# Nanobody edits against bacterial MsrA

Target, peptide methionine sulfoxide reductase MsrA from Bacteria: MKKAYFAGGCFWGVEHLMKKIPGVLDVFSGYMGGHIDNPSYEQVCTKLTGHIETVEVVYDETKVDFTTLAKAFFEIHDPSQEGGQGPDMGPQYISAIFYNNESEKECAEDLIKILESSGLNVVTELIPVKTFWKAEEYHQNYYTKTGKTPYCHTYKKRF

Starting nanobody, numbered sequentially along the chain: QVQLVETGGGLVQTGGSLRLSCKASGRTDSIYVMGWFRQAPGKERDFVAKIVWSDDTTTYADSVKGRFTISRDNASNMVYLLMNNLKPEDTAVYYCAASAWILRRGRRSRFQHYWGQGTQVTVSS

Every structure and binding effect described here comes from computation; nothing was measured in a laboratory.

## 1. Ser99Tyr + Arg104Met + Phe111Trp

The starting nanobody is the first best design so far. All three edits sit in its CDR3. Ser99 only grazes the target's Lys47, Leu48 and Pro91, Arg104 forms a salt bridge with Glu125, and Phe111 packs against Gly90, Pro91 and Ile94. What happens when all three change?

Result: The mutant is predicted to bind much worse, so the start remains the best. No reliable pose emerges, so new contacts can't be read. One likely factor is that uncharged Met104 cannot pair with Glu125.

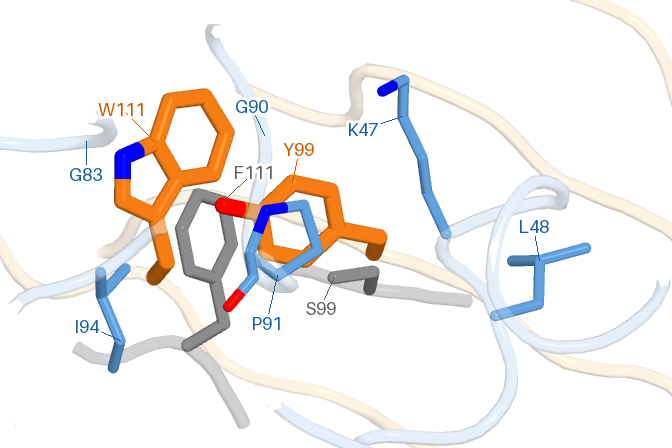
Ser99Tyr and Phe111Trp, with the old side chains in gray, the new ones in orange and the target's residues, among them Lys47, Leu48, Gly90, Pro91 and Ile94, in blue. The close-ups each come from a single predicted structure, whose polar contacts are dashed; the text goes by what most predictions agree on, which may be fewer bonds.

## 2. Val33Met + Lys50His + Arg108His

Val33 (CDR1) packs on the target's Lys47 and Leu48. Lys50 (CDR2) rests on Thr46, and its side chain hydrogen-bonds to the backbone of Cys45 and Thr46. Arg108 (CDR3) hydrogen-bonds to Glu82 and Gly83 through its own backbone. Does this mutant improve on the best design so far?

Result: No; a large predicted loss, and the best is unchanged. The model again finds no dependable pose. His50 is shorter than Lys and mostly uncharged, which may cost the reach to Cys45 and Thr46.

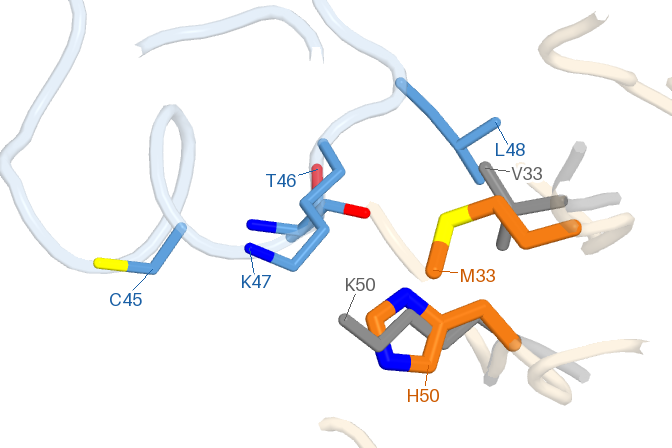
Val33Met and Lys50His beside the target's Cys45, Thr46, Lys47 and Leu48.

## 3. Tyr32Asp + Ser99Thr + His113Val

Tyr32 (CDR1) packs on the target's Lys47, Gly90 and Pro91. Ser99 makes only slight contact, and His113 (CDR3) packs on His35, Leu48 and Gly50. How does the trio compare with the best design so far?

Result: Computed binding goes up, and all three edits are carried forward. Thr99 now hydrogen-bonds to the backbone of Lys47 and packs on Pro91, while Val113 keeps His35 and Leu48. Asp32 touches Lys47 only lightly, but its negative charge probably suits that positive neighbor. The edits came together, so none can claim the gain.

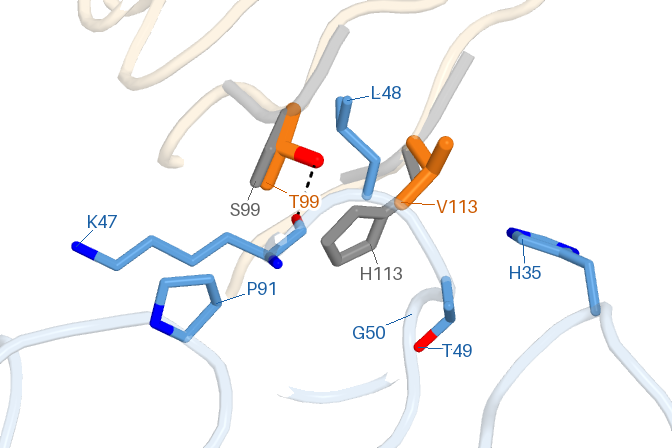
Ser99Thr and His113Val near the target's Lys47, Pro91, His35 and Leu48.

## 4. Arg105Ala + Ser109Thr + Phe111Trp

In the new best design so far, three CDR3 residues are in play. Arg105 pairs with the target's Glu116, Ser109 packs on Val123 and hydrogen-bonds to Glu125, and Phe111 packs on Gly50, Ile52, Pro91 and Ile94. Is the mutant expected to help?

Result: It is expected to hurt, and badly; the best stays. Ala105 has no steady contact, Thr109 moves to Glu82, and Trp111 meets Gly83, Gly90 and Pro91 but misses Ile52 and Ile94. Trp's larger size may be what shifts it.

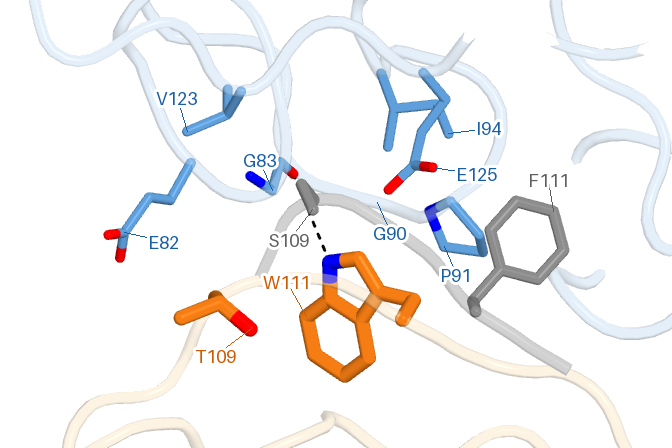
Ser109Thr and Phe111Trp, with the target's Glu125, Val123, Pro91 and Ile94 among the residues shown.

## 5. Asp32Ser + Gly35Ala + Ser109Thr

Asp32 lightly touches the target's Lys47 and Pro91, and Gly35, also in CDR1, lightly touches Leu48. Ser109 holds Val123 and Glu125. Can the best design so far absorb these small changes?

Result: Apparently not: computed binding goes down sharply, with no trustworthy pose, and the best is kept. Ser32 lacks the negative charge that may favor Lys47, though the three edits cannot be separated.

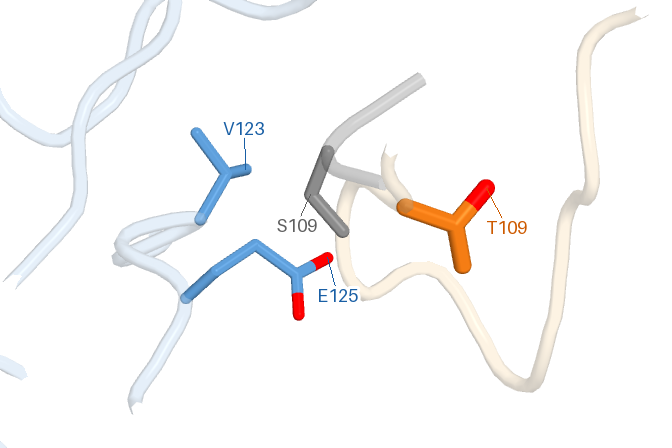
Ser109Thr beside the target's Val123 and Glu125.

## 6. Arg107Met + Arg110Glu + Val113Glu

Arg107 (CDR3) hydrogen-bonds to the backbone of the target's Ser80 and packs on Glu82, Asn121 and Val123. Arg110 packs on Glu125, and Val113 on His35 and Leu48. What do one neutral and two acidic replacements do to the best design so far?

Result: The mutant is predicted to bind far worse, and is set aside. Its pose is too uncertain to interpret, but Glu110 would bring a negative charge toward Glu125, a likely source of repulsion.

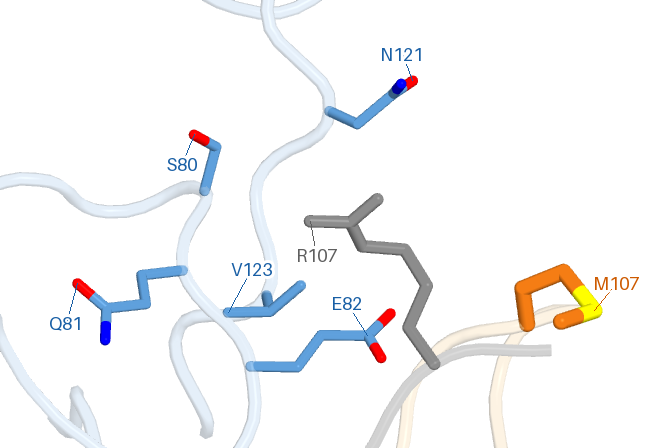
Arg107Met near the target's Ser80, Glu82, Asn121 and Val123.

## 7. Val33His + Arg107Asn + Phe111Met

Here Val33 packs on the target's Lys47 and Leu48, Arg107 reaches Ser80, Glu82, Asn121 and Val123, and Phe111 fills in against Gly50, Ile52, Pro91 and Ile94. Would this mutant overtake the best design so far?

Result: A large predicted loss says no. His33 keeps Lys47 but not Leu48, Asn107 just grazes Glu82, and Met111 packs only on Gly90 and Pro91. Replacing an aromatic ring with a flexible chain may contribute.

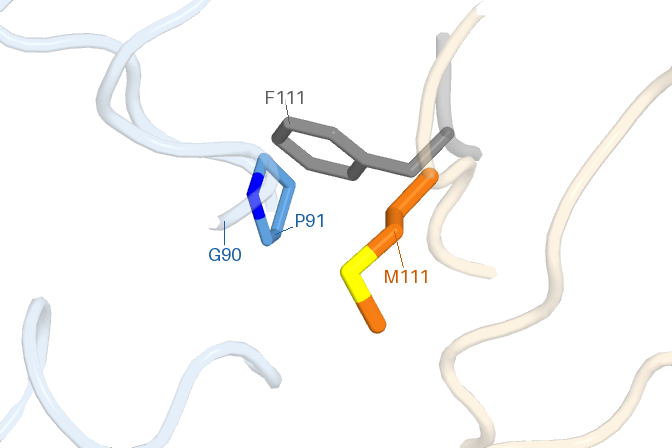
Phe111Met near the target's Gly90 and Pro91, with the old binder laid onto the new pose.

## 8. Arg105Gly + Ser109Thr + Val113Leu

Arg105 forms a salt bridge with the target's Glu116, Ser109 contacts Val123 and Glu125, and Val113 packs on His35 and Leu48. Do these CDR3 edits improve the best design so far?

Result: Computed binding falls a long way, and the best is retained. Gly105 makes no steady contact and Thr109 only brushes Glu82, while Leu113 keeps both of Val's partners. Elsewhere, Arg104 loses its salt bridge with Glu125; losing that pairing of opposite charges is a plausible part of the cost.

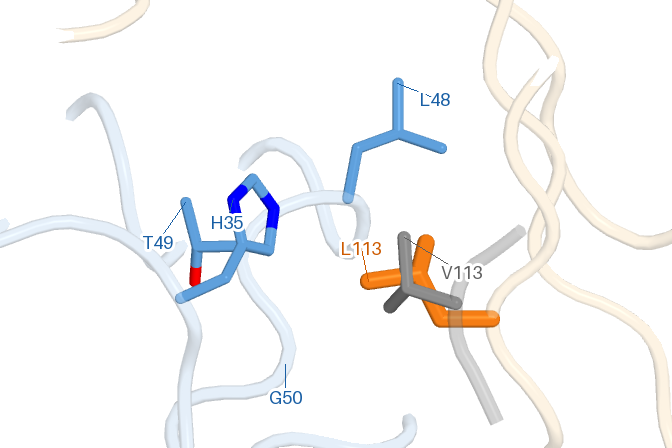
Val113Leu beside the target's His35, Leu48, Thr49 and Gly50.

## 9. Lys50Trp + Arg110Tyr + Phe111Tyr

Lys50 packs on the target's Thr46 and hydrogen-bonds to the backbone of Cys45. Arg110 packs on Glu125, and Phe111 on Gly50, Ile52, Pro91 and Ile94. How does a mutant with three aromatic replacements fare against the best design so far?

Result: It is expected to hurt binding severely, so nothing is carried forward. Without a reliable pose the cause stays open, but Trp50 is bulkier than Lys and lacks its charge.

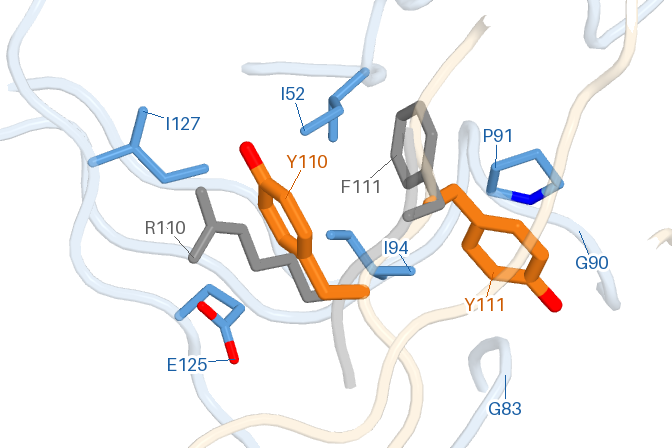
Arg110Tyr and Phe111Tyr laid onto the earlier design's pose, near the target's Glu125, Pro91 and Ile94.

## 10. Lys50Gln + Ala97Glu + Phe111Tyr

Lys50 again touches the target's Cys45 and Thr46, Ala97 (CDR3) lightly meets Leu48, and Phe111 packs on Gly50, Ile52, Pro91 and Ile94. Is this mutant better than the best design so far?

Result: It is predicted to bind much worse, leaving the best in place. Gln50 keeps Thr46 but loses the hydrogen bond to Cys45. Glu97 gains one to His35, and Tyr111 packs on Gly83, Gly90, Pro91 and Ile94. Placing a charge near oily Leu48 may be costly.

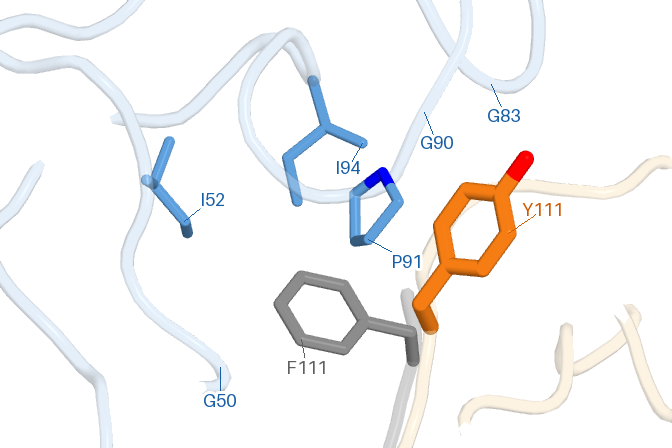
Phe111Tyr near the target's Gly83, Gly90, Pro91 and Ile94.

## 11. Arg107Phe + Phe111Tyr + Val113Asn

Arg107 holds the target's Ser80 backbone and packs on Glu82, Asn121 and Val123. Phe111 and Val113 cover Pro91, Ile94, His35 and Leu48. Which way does the best design so far move?

Result: Hardly at all; no real change is predicted, and the best stays. Phe107 loses steady contact, but Tyr111 hydrogen-bonds to the backbone of Gly83, and Asn113 bonds to His35 and the backbone of Leu48. These new polar contacts may offset the losses.

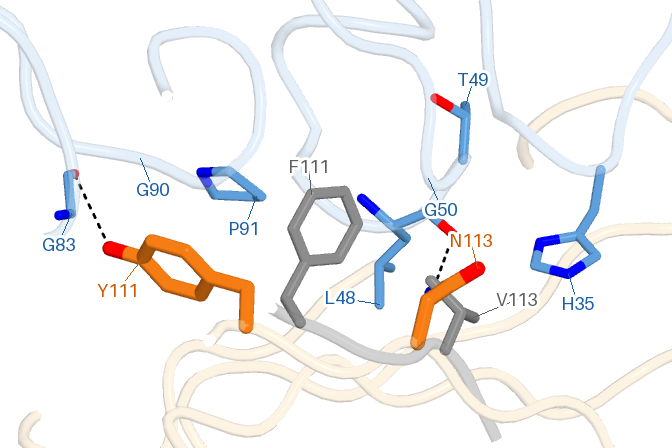
Phe111Tyr and Val113Asn near the target's Gly83, Pro91, His35 and Leu48.

## 12. Val33Thr + Ser109Asn + Val113Ile

Val33 packs on the target's Lys47 and Leu48, Ser109 on Val123 and Glu125, and Val113 on His35 and Leu48. Are these modest swaps tolerated by the best design so far?

Result: A large predicted loss follows, and the best holds. Thr33 drops Lys47, yet Asn109 keeps its partners and adds a hydrogen bond to the backbone of Val123, while Ile113 also reaches Thr49 and Gly50. The contacts do not explain so large a drop.

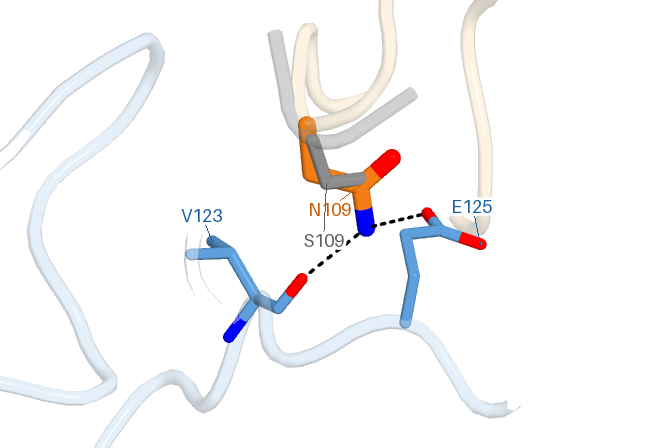
Ser109Asn beside the target's Val123 and Glu125.

## 13. Thr99Leu + Arg105Tyr + Val113Met

Thr99 hydrogen-bonds to the backbone of the target's Lys47 and packs on Pro91. Arg105 pairs with Glu116, and Val113 packs on His35 and Leu48. Does this CDR3 mutant beat the best design so far?

Result: Computed binding goes down heavily, with no usable pose; the best is unchanged. Leu99's side chain cannot form the hydrogen bond that Thr99 makes, a likely contributor.

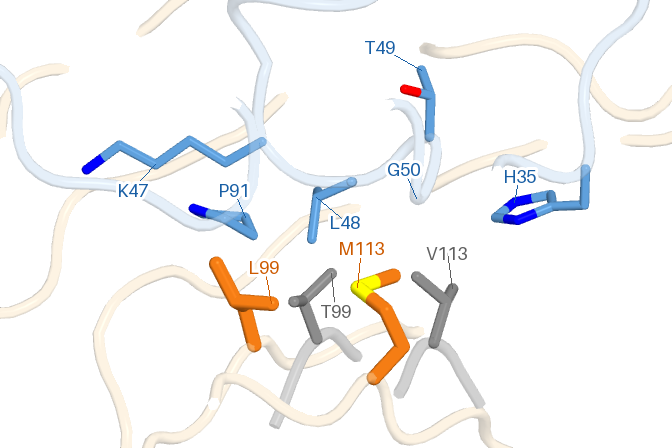
Thr99Leu and Val113Met near the target's Lys47, Pro91, His35 and Leu48.

## 14. Val52Glu + Trp53Phe + Ser109Thr

Val52 and Trp53, both in CDR2, have no steady contact with the target. Ser109 packs on Val123 and hydrogen-bonds to Glu125. What does this mutant add to the best design so far?

Result: A predicted gain, and all three edits are carried forward. Glu52 forms a salt bridge with Lys47, an attraction of opposite charges that probably helps. Phe53 still touches nothing steadily, and Thr109 keeps Ser's contacts. Arg105 loses Glu116, while Arg107 gains a salt bridge with Glu82.

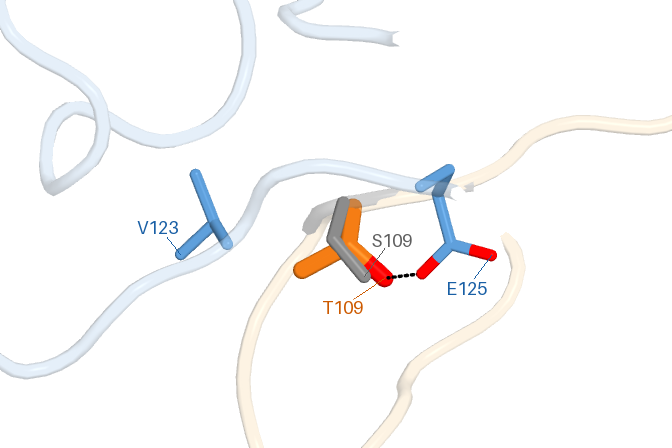
Ser109Thr with the target's Val123 and Glu125.

## 15. Ser30Asn + Arg105Gly + Arg110Gly

Ser30 (CDR1) and Arg105 now lack steady contact with the target. Arg110 packs on Glu125 and Ile127 and forms a salt bridge with Glu125. Can the best design so far spare them?

Result: Yes, this mutant is predicted to bind better and becomes the best, edits included. Asn30 and Gly105 remain without steady contact, and Gly110 only skims Ile94 and Glu125. The contacts do not explain the gain, since a salt bridge is lost.

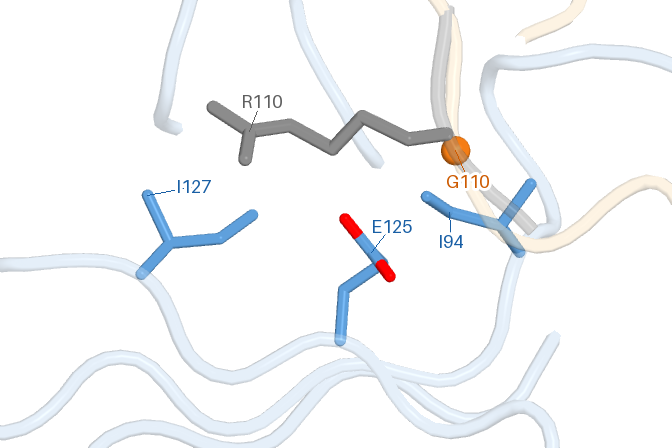
Arg110Gly near the target's Ile94, Glu125 and Ile127.

## 16. Ile102Val + Gly110Ala + Gln112Glu

Ile102 and Gln112 (CDR3) make no steady contact with the target, and Gly110 barely meets Ile94 and Glu125. Is there anything to gain over the best design so far?

Result: Computed binding is essentially level, so the best stays. Ala110 packs on Glu125, while Val102 and Glu112 still touch nothing steadily. Arg107 regains packing on Glu82 as Arg108 loses its salt bridge there, perhaps a balanced trade.

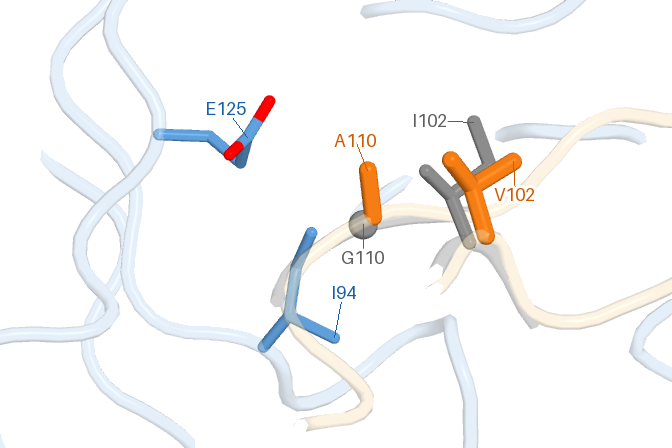
Ile102Val and Gly110Ala, with the target's Ile94 and Glu125.

## 17. Met34Val + Asp56Gly + Thr57Ser

Met34 (CDR1) only grazes the target's Leu48; Asp56 and Thr57 (CDR2) have no steady contact. Does the best design so far respond?

Result: No meaningful change is predicted, and the edits are not kept. Val34 still grazes Leu48, and the other two remain out of contact, which plausibly explains the flat outcome.

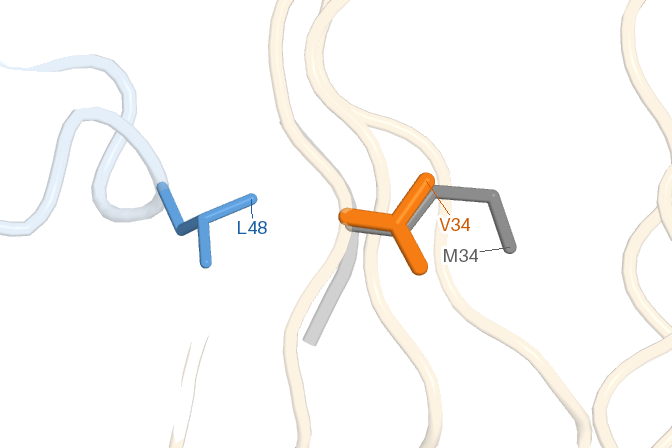
Met34Val beside the target's Leu48.

## 18. Val33Ile + Lys50Trp + Arg107Trp

Val33 packs on the target's Lys47 and Leu48, Lys50 holds Cys45 and Thr46, and Arg107 bonds to the Ser80 backbone and packs on Asn121 and Val123. Do larger side chains improve the best design so far?

Result: They are expected to hurt greatly, and the best is unchanged. Ile33 keeps both partners, Trp50 packs on Cys45, Thr46 and Leu48, and Trp107 on Glu82, Asn121 and Val123. Yet Asp32 loses its salt bridge with Lys47, a likely part of the cost.

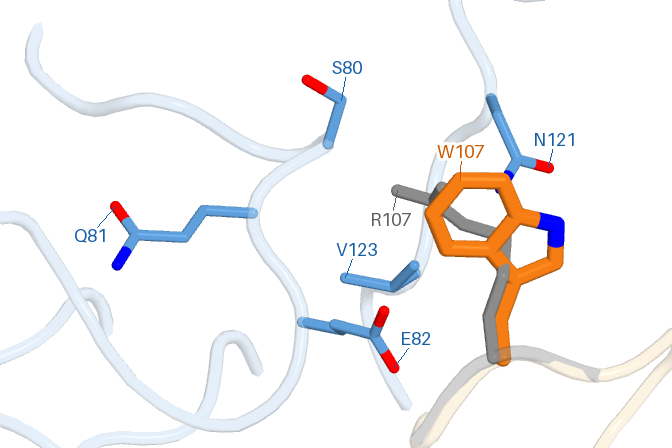
Arg107Trp near the target's Ser80, Glu82, Asn121 and Val123.

## The overall best

The mutant from trial 15 finishes as the best, with a large predicted gain over the start. It carries Ser30Asn, Tyr32Asp, Val52Glu, Trp53Phe, Ser99Thr, Arg105Gly, Ser109Thr, Arg110Gly and His113Val.

Final nanobody: QVQLVETGGGLVQTGGSLRLSCKASGRTDNIDVMGWFRQAPGKERDFVAKIEFSDDTTTYADSVKGRFTISRDNASNMVYLLMNNLKPEDTAVYYCAATAWILRGGRRTGFQVYWGQGTQVTVSS

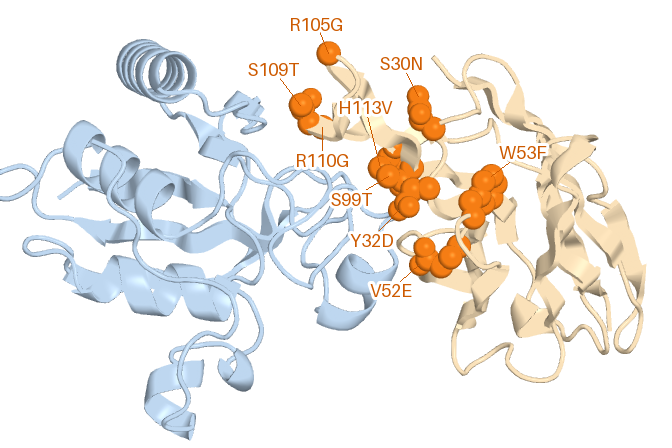
The whole final complex, with the target in pale blue, the binder in pale orange and side chains that differ from the start as orange spheres.

## What this target wants from a binder

The predictions favor acidic side chains at binder positions 32 and 52, facing the target's Lys47, and a small hydroxyl-bearing Thr at 99 to hold that residue's backbone. They favor keeping Val33 against Leu48 and Lys50 at Cys45 and Thr46: every replacement tried at either position came with a large predicted loss, though always alongside other edits.

Position 111 seems to want an aromatic ring against Pro91 and Ile94. Phe is the safest choice, Tyr held level in one combination but sat in two poor ones, and Trp and Met appeared only in poor ones. Val suits 113 beside His35 and Leu48, and Asn was tolerated once. Arg107 is worth keeping, but Phe's level result there means it is not proven essential. Thr109 appears in both poor and improved mutants, so its neighbors matter.

Arg105 and Arg110 look dispensable in the later design. The patterns to avoid are acid at 110 near Glu125, bulk at 50, and reading any single edit's worth from a mutant that changed three.